# Mutations in an antibody Fv modelled against an Acinetobacter DUF192 protein

Target, a DUF192 domain-containing protein from Acinetobacter: MYLNQSGEKFEILVAKSFLARAGGLLFRKKLMSRQCLLITPCRSIHTIGMHYSIDIIFIDAFGYITDIYYDVKPFKVVSASANACSVVEFLGGTLKQLDLSKNNHLFIN

Starting antibody Fv: VH: QVQLVQSGAEVKKPGASVKVSCKASGYTFTYHIMHWVRQAPGQGLEWIGKIFPFYGNSHFNQKFEDRATLTVDRSTSTVYMELSSLRSEDTAVYYCAKERFGGFDYWGQGTTVTVSS VL: DIQMTQSPSSLSASVGDRVTITCRTSGNINRQLAWYQQKPGKAPKLLIYNAKRLQDAVPSRFSGSGSGTDYTLTISSLQPEDFATYYCQHNYKHSSTFGGGTKVEIK

The predicted pose of the binder on its target:
């Protein structure tokens, strides 16, 4: 599964199971620069136990961006607005390279 | 190379239902919202609703909420639009259209649905 | 619901004219507006998305502008193939609405 945005192609890793969703990035290899993690369903995340920063996008049930958080440091808890149902996580600094804003559709090929 | 190919023309009586298919190719089907739009003869464009093939969820123009259904078959990259309780004013050309960046960048060829007694 | 008012509903113009079509919304749509061209018997063709971004393979004589509730499509020098009906469309959040259309006819 791939995300194409602003000429950049990202491999989408998917976390749907309860354990995969609960673990997020904590028990995975560090994301490569062209990978992202989709956690669904999900309305909040934490970075407790992480060793690097991430960029975070929350999306609604149609894939529209509800919230964007840049450079989320370890040991943080981040929650979405009421209508978010999934989160996409990128390496910190990635989203500055992309032309994305609230209410854009994230899944673009 | 993106293509949306719709099923053929339909003639229906009032009270019947119609199911129009839209087969997508040339892009990642599950990552793009598919919309349905109709145009009655001599009239403007009217948005019916949309489906997100990734989750299979739909949202409709309030006018159609009671009568319209959208479904997907991910294995064939096909969206289906069903409109029930047809009336003569449902006579129109029905289009599927793919969304990108909020615009509908590719459209199907259209399916003429005629509702006559 | 966000309502769309497109004006004019029709206009007559000559080849080479500058044509301006406007679209007004009842609420801020944050530039989530597109413009389409439609010729008889054909599906609509996307011209402009995100208010001002030109779709691939669309001639540069087409341009879009505006923000908030007021948006404009401009054809800088009308060509014979540009006689068509034009629609604006918002795709804000979960709903979409088309404007009433503007028929551009030869004078």
């Amino acid at each position: 599964m791939y995300l194409n945005q602003s000429g950049e192609k990202f491999e989408i890793l998917v976390a749907k199971s309860f354990l995969a969703r609960a673990g997020g990035l904590l028990f995975r290899k560090k994301l490569m620069s062209r990978q992202c993690l989709l956690i669904t369903p999900c309305r909040s995340i934490h970075t407790i136990g992480m060793h690097y920063s991430i960029d975070i996008i929350f999306i609604d049930a149609f894939g529209y961006i509800t919230d964007i958080y840049y450079d989320v440091k370890p040991f943080k808890v981040v929650s979405a607005s009421a209508n978010a149902c999934s989160v996409v996580e990128f390496l910190g600094g990635t989203l500055k390279q992309l032309d994305l804003s609230k209410n854009n559709h994230l899944f673009i090929n | 190379q993106v293509q949306l190919v719709q099923s053929g023309a339909e003639v229906k009586k009032p009270g019947a239902s119609v199911k129009v298919s839209c087969k997508a190719s040339g892009y990642t089907f599950t990552y793009h919202i598919m919309h349905w739009v109709r145009q009655a003869p001599g009239q403007g464009l009217e948005w019916i609703g949309k489906i997100f093939p990734f989750y299979g969820n739909s949202h409709f123009n309030q006018k159609f909420e009671d009568r319209a259904t959208l479904t997907v078959d991910r294995s064939t990259s096909t969206v289906y639009m069903e409109l029930s309780s047809l009336r003569s004013e449902d006579t129109a050309v029905y289009y599927c259209a793919k969304e990108r960046f909020g615009g509908f960048d590719y459209w199907g060829q259209g399916t003429t649905v005629t509702v006559s007694s | 619901d966000i309502q769309m008012t497109q004006s004019p509903s029709s206009l007559s113009a000559s080849v080479g004219d500058r044509v301006t079509i406007t679209c007004r919304t009842s609420g801020n749509i944050n530039r989530q507006l597109a413009w389409y061209q439609q010729k008889p018997g054909k599906a609509p063709k996307l011209l402009i998305y995100n208010a001002k971004r030109l779709q691939d393979a669309v001639p540069s004589r087409f341009s879009g502008s505006g923000s908030g509730t007021d948006y404009t499509l401009t054809i800088s020098s009308l060509q014979p193939e540009d006689f068509a009906t034009y629609y604006c469309q918002h795709n804000y959040k979960h709903s979409s609405t088309f404007g009433g259309g503007t028929k551009v006819e030869i004078k």

The site was a largely hydrophobic surface of strands and loops. It comprised the target segment from Asp60 to Tyr64, with Phe62 at its centre, a neighbouring patch that included Met1, Leu38, Thr40 and Phe107, and the C-terminal Ile108 and Asn109. The three heavy-chain CDR loops made most of the contacts, joined by light-chain His94. Residues are numbered sequentially along each chain, without an antibody numbering scheme. All structures and binding effects described here were computed, and none was measured.

## 1. Heavy-chain N57A

Heavy-chain Asn57, in CDR-H2, lay against target Ala61 and Phe62 and hydrogen-bonded to the Ala61 backbone. The binder was modified through N57A, and its predicted affinity rose.

Alanine kept both packing contacts without the hydrogen bond. That bond may not have repaid the cost of stripping water from the amide, whereas a methyl group suited these nonpolar neighbours. This mutant became the best design so far.

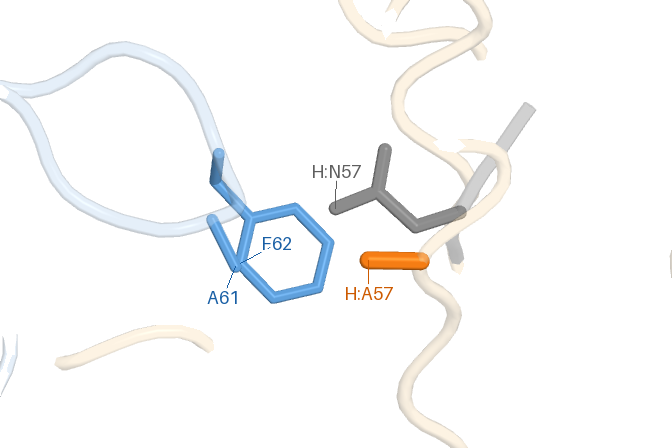
Heavy-chain N57A beside target Ala61 and Phe62, with the old side chain in gray, the new one in orange and target residues in blue. Throughout, dashed lines are the polar contacts of just the one model drawn; some don't hold up in repeat predictions, and the text doesn't count them.

## 2. Heavy-chain F52S

F52S replaced a CDR-H2 ring that touched target Ala61, Phe62, Gly63, His105 and Phe107. The computed verdict was a loss of affinity, and the mutation was dropped.

Serine hydrogen-bonded to the target Ala61 backbone but packed only against Phe62, and the pose shifted. CDR-H3 gained contacts with target Asn4 and Asn109, while heavy-chain Tyr31, Ile33 and Phe54 parted from target Phe107, Tyr64 and Leu38, respectively. The ring had probably held the antibody in place by bridging two target segments.

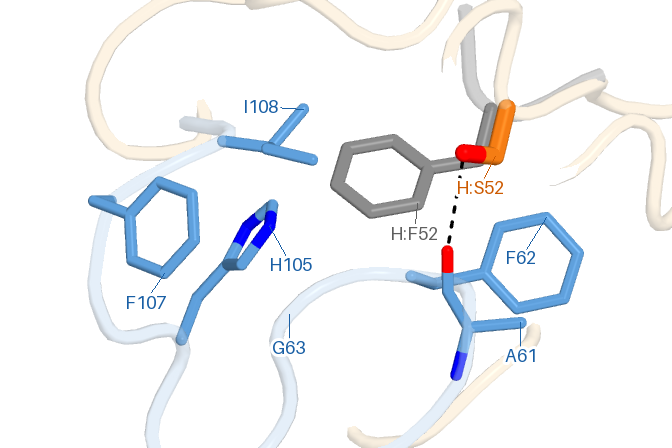
Heavy-chain F52S with target Ala61, Phe62, Gly63, His105 and Phe107.

## 3. Heavy-chain Y31N

Heavy-chain Tyr31, in CDR-H1, rested on target Met1, Ile12 and Phe107. Versus the best design so far, the Y31N mutant was predicted to be the weaker binder and was not kept.

Asparagine still touched target Phe107 and formed a hydrogen bond to the Tyr2 backbone, but it no longer reached Met1 or Ile12. Heavy-chain Phe54 picked up a contact with target Met1. These gains apparently could not replace a broad ring on a hydrophobic patch.

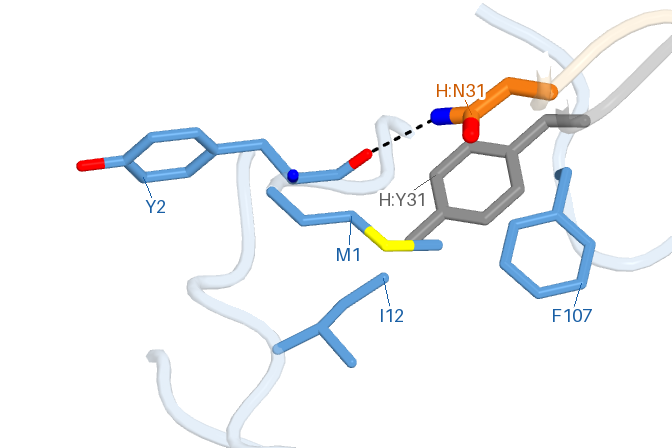
Heavy-chain Y31N with target Met1, Tyr2, Ile12 and Phe107.

## 4. Heavy-chain Y27W, Y31L and F52L

Y27W enlarged a CDR-H1 residue that only grazed target Asn109. Y31L replaced the ring on target Met1, Ile12 and Phe107, and F52L the ring spanning Ala61 to Gly63, His105 and Phe107. Calculations indicated that the combination disfavored complex formation, and it was set aside.

No reliable pose emerged, so the new contacts were unknown. Leucine is hydrophobic but may have been a poor substitute for flat aromatic faces, although the three effects could not be separated.

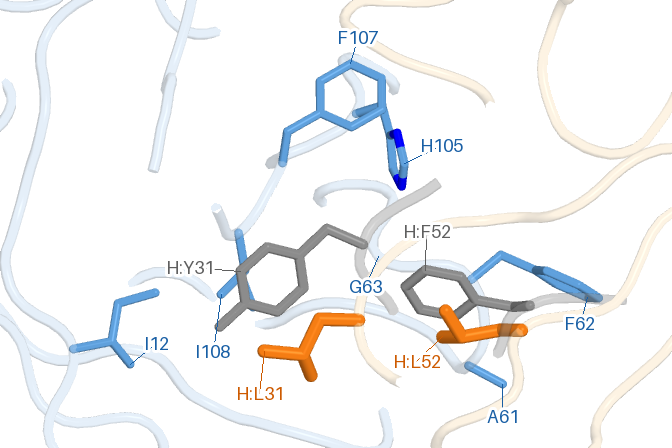
Heavy-chain F52L and Y31L with target Ile12, Phe62, His105 and Phe107.

## 5. Heavy-chain T28Q, Y31K and I33F

In heavy-chain CDR-H1, Thr28 brushed target Asn109, Tyr31 covered target Met1, Ile12 and Phe107, and Ile33 sat against target Phe62 and Tyr64. With T28Q, Y31K and I33F together, affinity was expected to decrease sharply, and none was retained.

The mutant could not be placed on the target with confidence. A charge on the hydrophobic patch and crowding at position 33 were both plausible causes, but neither was isolated here.

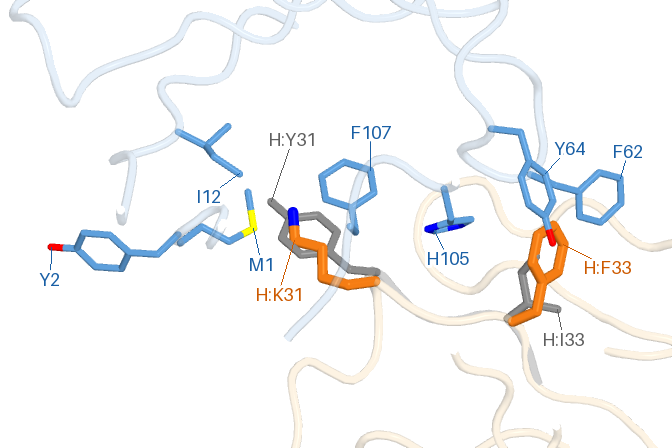
Heavy-chain Y31K and I33F, laid onto the earlier design's pose, with target Met1, Ile12, Phe62, Tyr64 and Phe107.

## 6. Heavy-chain F54S

F54S removed a CDR-H2 ring that contacted target Leu38 in the best design so far. Computationally, the mutant bound far less favorably than that design, so phenylalanine stayed.

Its binding mode was unresolved. A small hydroxyl side chain would probably leave target Leu38 uncovered. The ring had also reached target Met1 and Phe107 in the starting model, so it may have shielded more surface than the Leu38 contact suggested.

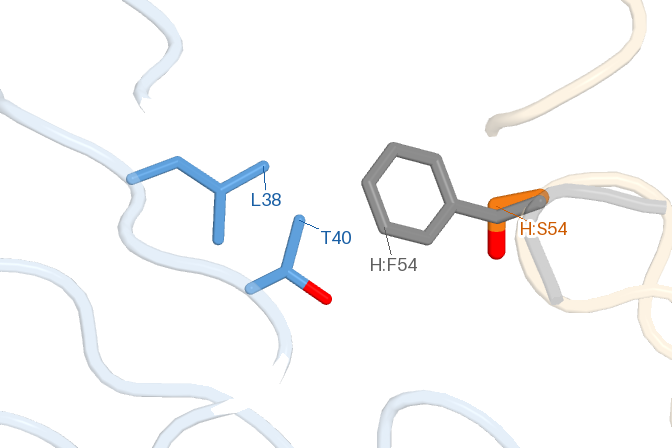
Heavy-chain F54S, laid onto the earlier design's pose, with target Leu38 and Thr40.

## 7. Heavy-chain Y31R

Y31R put a long, positively charged side chain where tyrosine met target Met1, Ile12 and Phe107. When the binder was modified this way, its predicted affinity fell steeply, and the mutation was discarded.

The modelled complex was too uncertain to assign contacts. These nonpolar target side chains offered no partner for a guanidinium group, which may explain why arginine fared even worse than neutral asparagine.

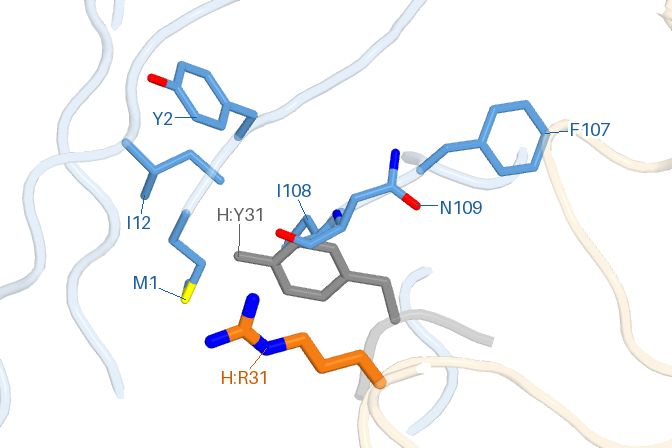
Heavy-chain Y31R with target Met1, Tyr2, Ile12 and Phe107.

## 8. Heavy-chain I33K

I33K exchanged the branched CDR-H1 side chain lying against target Phe62 and Tyr64 for lysine. The predicted result was a large loss of affinity, and isoleucine was kept.

No dependable structure of the complex was obtained. Lysine probably gave up compact packing against the two rings while bringing a charge into a sheltered part of the interface.

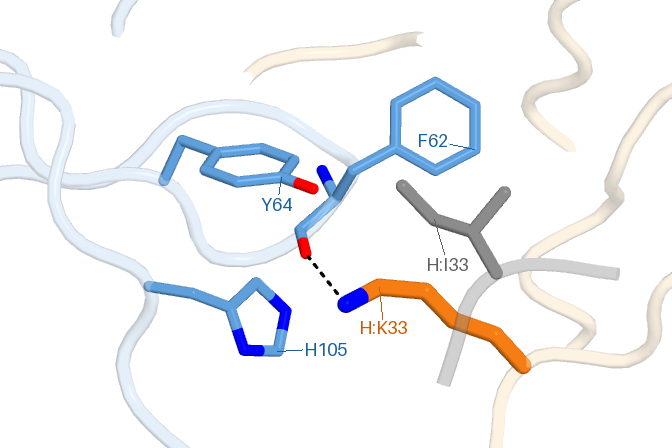
Heavy-chain I33K with target Phe62, Tyr64 and His105.

## 9. Heavy-chain Y55F

Heavy-chain Tyr55, in CDR-H2, hydrogen-bonded to target Thr40 and Ser86 and touched Ala61 and Cys85. Against the best design so far, the Y55F mutant was predicted to be much the stronger binder.

Without its hydroxyl, the ring lost both hydrogen bonds and settled against target Thr40, Ile59 and Ala61. Heavy-chain Phe54 regained target Met1 and Phe107, while heavy-chain Tyr31 traded its contact with target Met1 for a hydrogen bond to the Tyr2 backbone. The hydroxyl may have been costly to bury, or may have held the ring away from a better hydrophobic fit. Y55F was carried forward with N57A.

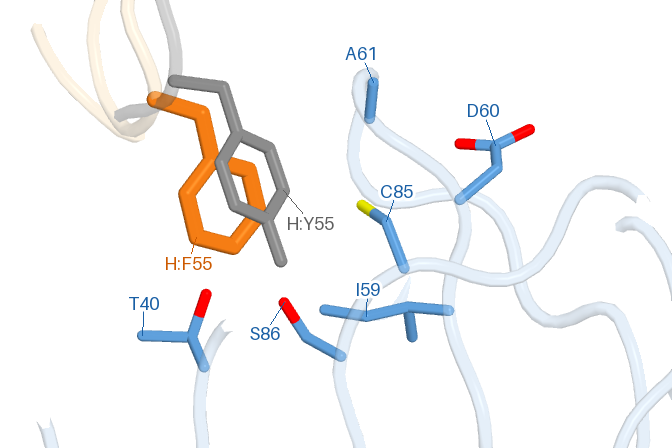
Heavy-chain Y55F with target Thr40, Ile59, Ala61, Cys85 and Ser86.

## 10. Heavy-chain A57I and R100N with light-chain H94F

Heavy-chain Ala57 touched target Ala61 and Phe62, and heavy-chain Arg100, in CDR-H3, lay along target Ile108. Light-chain His94, in CDR-L3, contacted target Phe62 and hydrogen-bonded to Asp60. Calculations indicated that A57I, R100N and H94F together strongly disfavored complex formation, and the set was rejected.

The antibody's position was left uncertain. Phenylalanine could not have preserved the hydrogen bond to target Asp60, but added bulk at position 57 or shorter reach at position 100 might equally have contributed.

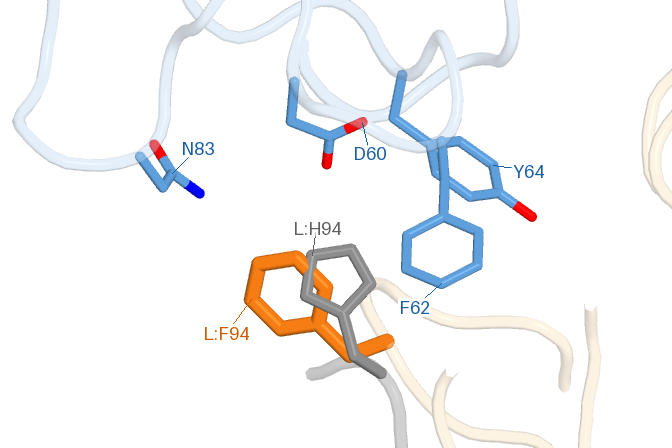
Light-chain H94F with target Asp60, Phe62, Tyr64 and Asn83.

## 11. Heavy-chain I51R, F52Q and F55G

In heavy-chain CDR-H2, Ile51 scarcely reached target Phe62. Its neighbour Phe52 covered target Phe62, Gly63, His105 and Phe107, and heavy-chain Phe55 met target Thr40, Ile59 and Ala61. With I51R, F52Q and F55G, affinity was expected to decrease greatly, and the best design so far stood.

There was no trustworthy pose to inspect. Losing two interface rings was the simplest explanation, though the new charge or the flexibility of glycine could also have disturbed the loop.

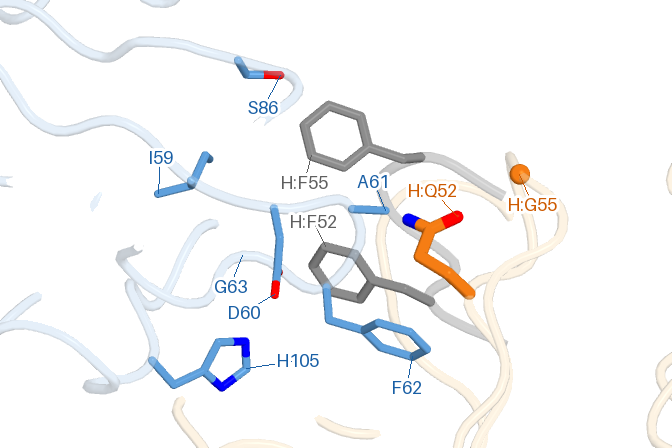
Heavy-chain F52Q and F55G with target Ile59, Ala61, Phe62, Gly63 and His105.

## 12. Heavy-chain I51L

I51L moved the branch point of a side chain in marginal contact with target Phe62. Computationally, the mutant bound comparably to the best design so far, and it was not adopted.

Leucine made the same glancing contact. A conservative exchange at a position contributing so little surface probably left the interface undisturbed.

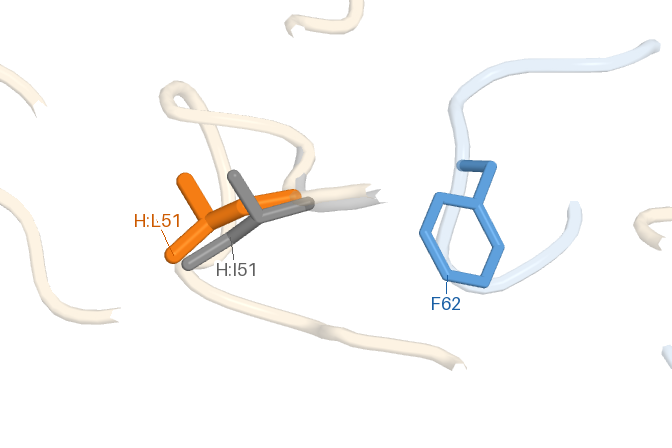
Heavy-chain I51L with target Phe62.

## 13. Heavy-chain I33L, A57I and F101N

I33L altered the residue against target Phe62 and Tyr64, and A57I enlarged the one against Ala61 and Phe62. F101N removed a CDR-H3 ring from target Ile108 and Asn109. The computed verdict was a large loss of affinity, and all three were dropped.

Heavy-chain Leu33 and Ile57 kept their predecessors' partners, whereas Asn101 only skimmed target Ile108. Reduced packing at the target's C-terminus was the visible change, but a poorer fit at either of the other positions could not be excluded.

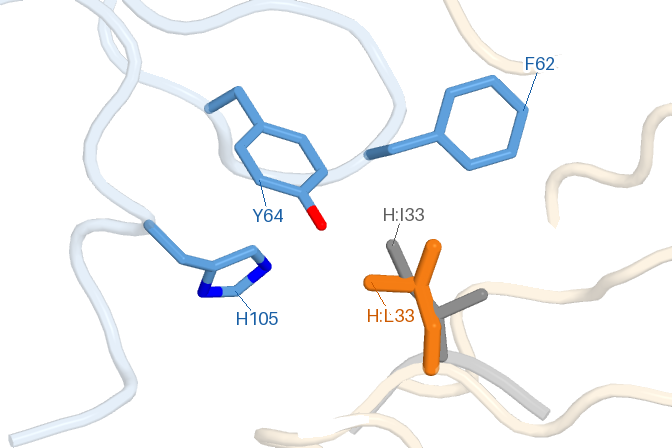
Heavy-chain I33L with target Phe62, Tyr64 and His105.

## 14. Heavy-chain Y31F, F101W and G102L

At this stage heavy-chain Tyr31 touched target Phe107 and hydrogen-bonded to the Tyr2 backbone. Heavy-chain Phe101 rested on target Ile108 and Asn109, and heavy-chain Gly102 hardly met target Tyr64. Versus the best design so far, the mutant with Y31F, F101W and G102L was predicted to be the stronger binder.

Phenylalanine at position 31 contacted target Met1, Tyr2 and Phe107, tryptophan kept Ile108 and Asn109, and leucine packed against Tyr64. More buried hydrophobic surface was the likely benefit, although no single mutation could be credited. All three were carried forward.

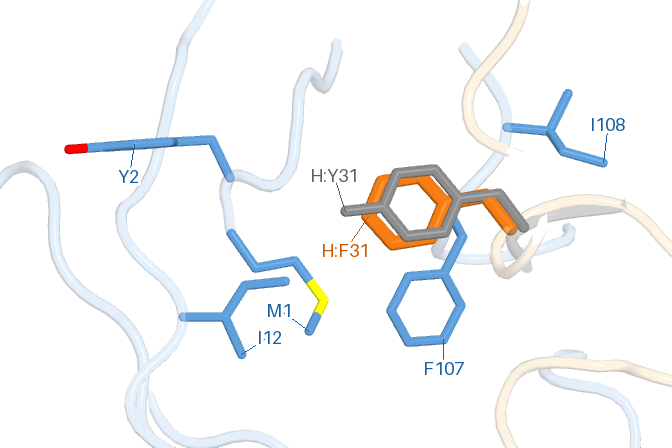
Heavy-chain Y31F with target Met1, Tyr2, Ile12 and Phe107.

## 15. Heavy-chain E99D

Heavy-chain Glu99, in CDR-H3, hydrogen-bonded to target Tyr64. The side chain was shortened through E99D, and predicted affinity held about steady, so glutamate remained.

Aspartate lost the hydrogen bond and made only faint contact with target Tyr64 and Ile108. The bond apparently contributed little net stability, perhaps because water could satisfy both groups about as well.

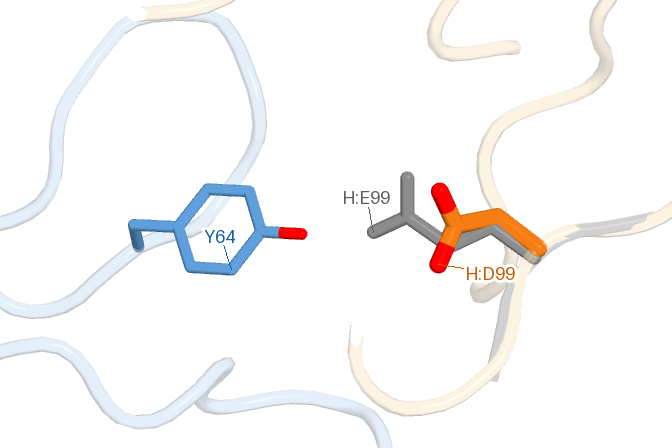
Heavy-chain E99D with target Tyr64.

## 16. Heavy-chain I51M

I51M placed a flexible, unbranched side chain where isoleucine grazed target Phe62. Calculations indicated that it was roughly neutral toward complex formation, and it was not taken up.

Methionine had no consistent target contact. Heavy-chain Trp101 gained a hydrogen bond to the target Asn109 backbone, without evident benefit. As with leucine, the result suggested that position 51 tolerated hydrophobic residues of similar size.

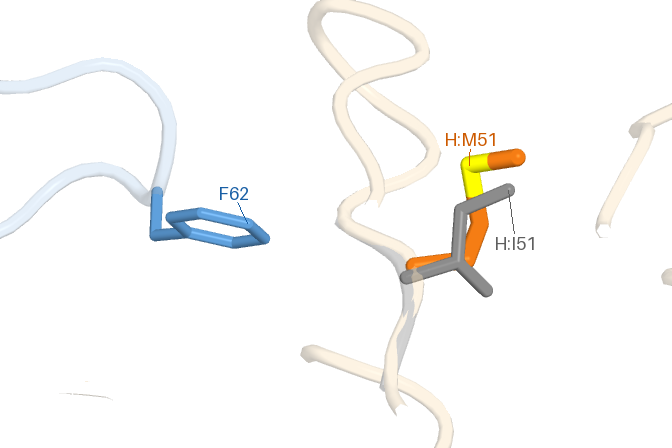
Heavy-chain I51M with target Phe62.

## The resulting design and the target's preferences

The best design overall was mutant 14, which carried heavy-chain Y31F, Y55F, N57A, F101W and G102L. It was predicted to bind far better than the starting Fv, and its interface was modelled with confidence.

Final sequence: VH: QVQLVQSGAEVKKPGASVKVSCKASGYTFTFHIMHWVRQAPGQGLEWIGKIFPFFGASHFNQKFEDRATLTVDRSTSTVYMELSSLRSEDTAVYYCAKERWLGFDYWGQGTTVTVSS VL: DIQMTQSPSSLSASVGDRVTITCRTSGNINRQLAWYQQKPGKAPKLLIYNAKRLQDAVPSRFSGSGSGTDYTLTISSLQPEDFATYYCQHNYKHSSTFGGGTKVEIK

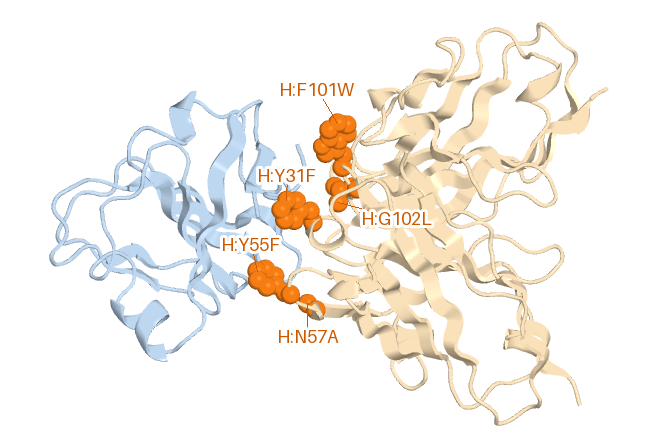
The whole final complex, with the target in pale blue, the binder in pale orange and side chains that differ from the start as orange spheres.

The predictions favored an interface carried by heavy-chain aromatic rings. Position 52 bridged target Phe62 and Phe107, position 54 covered target Met1, Leu38 and Phe107, and position 31 suited tyrosine or phenylalanine beside target Phe107. At position 55, facing target Thr40, Ile59 and Ala61, phenylalanine was strongly preferred to tyrosine.

Around target Phe62 and Tyr64, the favored designs had heavy-chain Ile33 and a small Ala57. They also kept light-chain His94 paired with target Asp60, although that residue was never changed alone. Bulky hydrophobic residues at heavy-chain positions 101 and 102, on target Ile108 and Tyr64, were favored as a set with heavy-chain Phe31. Heavy-chain positions 51 and 99 accepted conservative changes without gain.

The predictions argued against positive charge at heavy-chain positions 31 and 33, and against small polar residues in place of the rings at 31, 52 and 54. Hydrogen bonds from heavy-chain positions 55, 57 and 99 appeared dispensable, and new ones did not make up for a lost ring. On this target, the predictions favored close hydrophobic packing over added hydrogen bonds.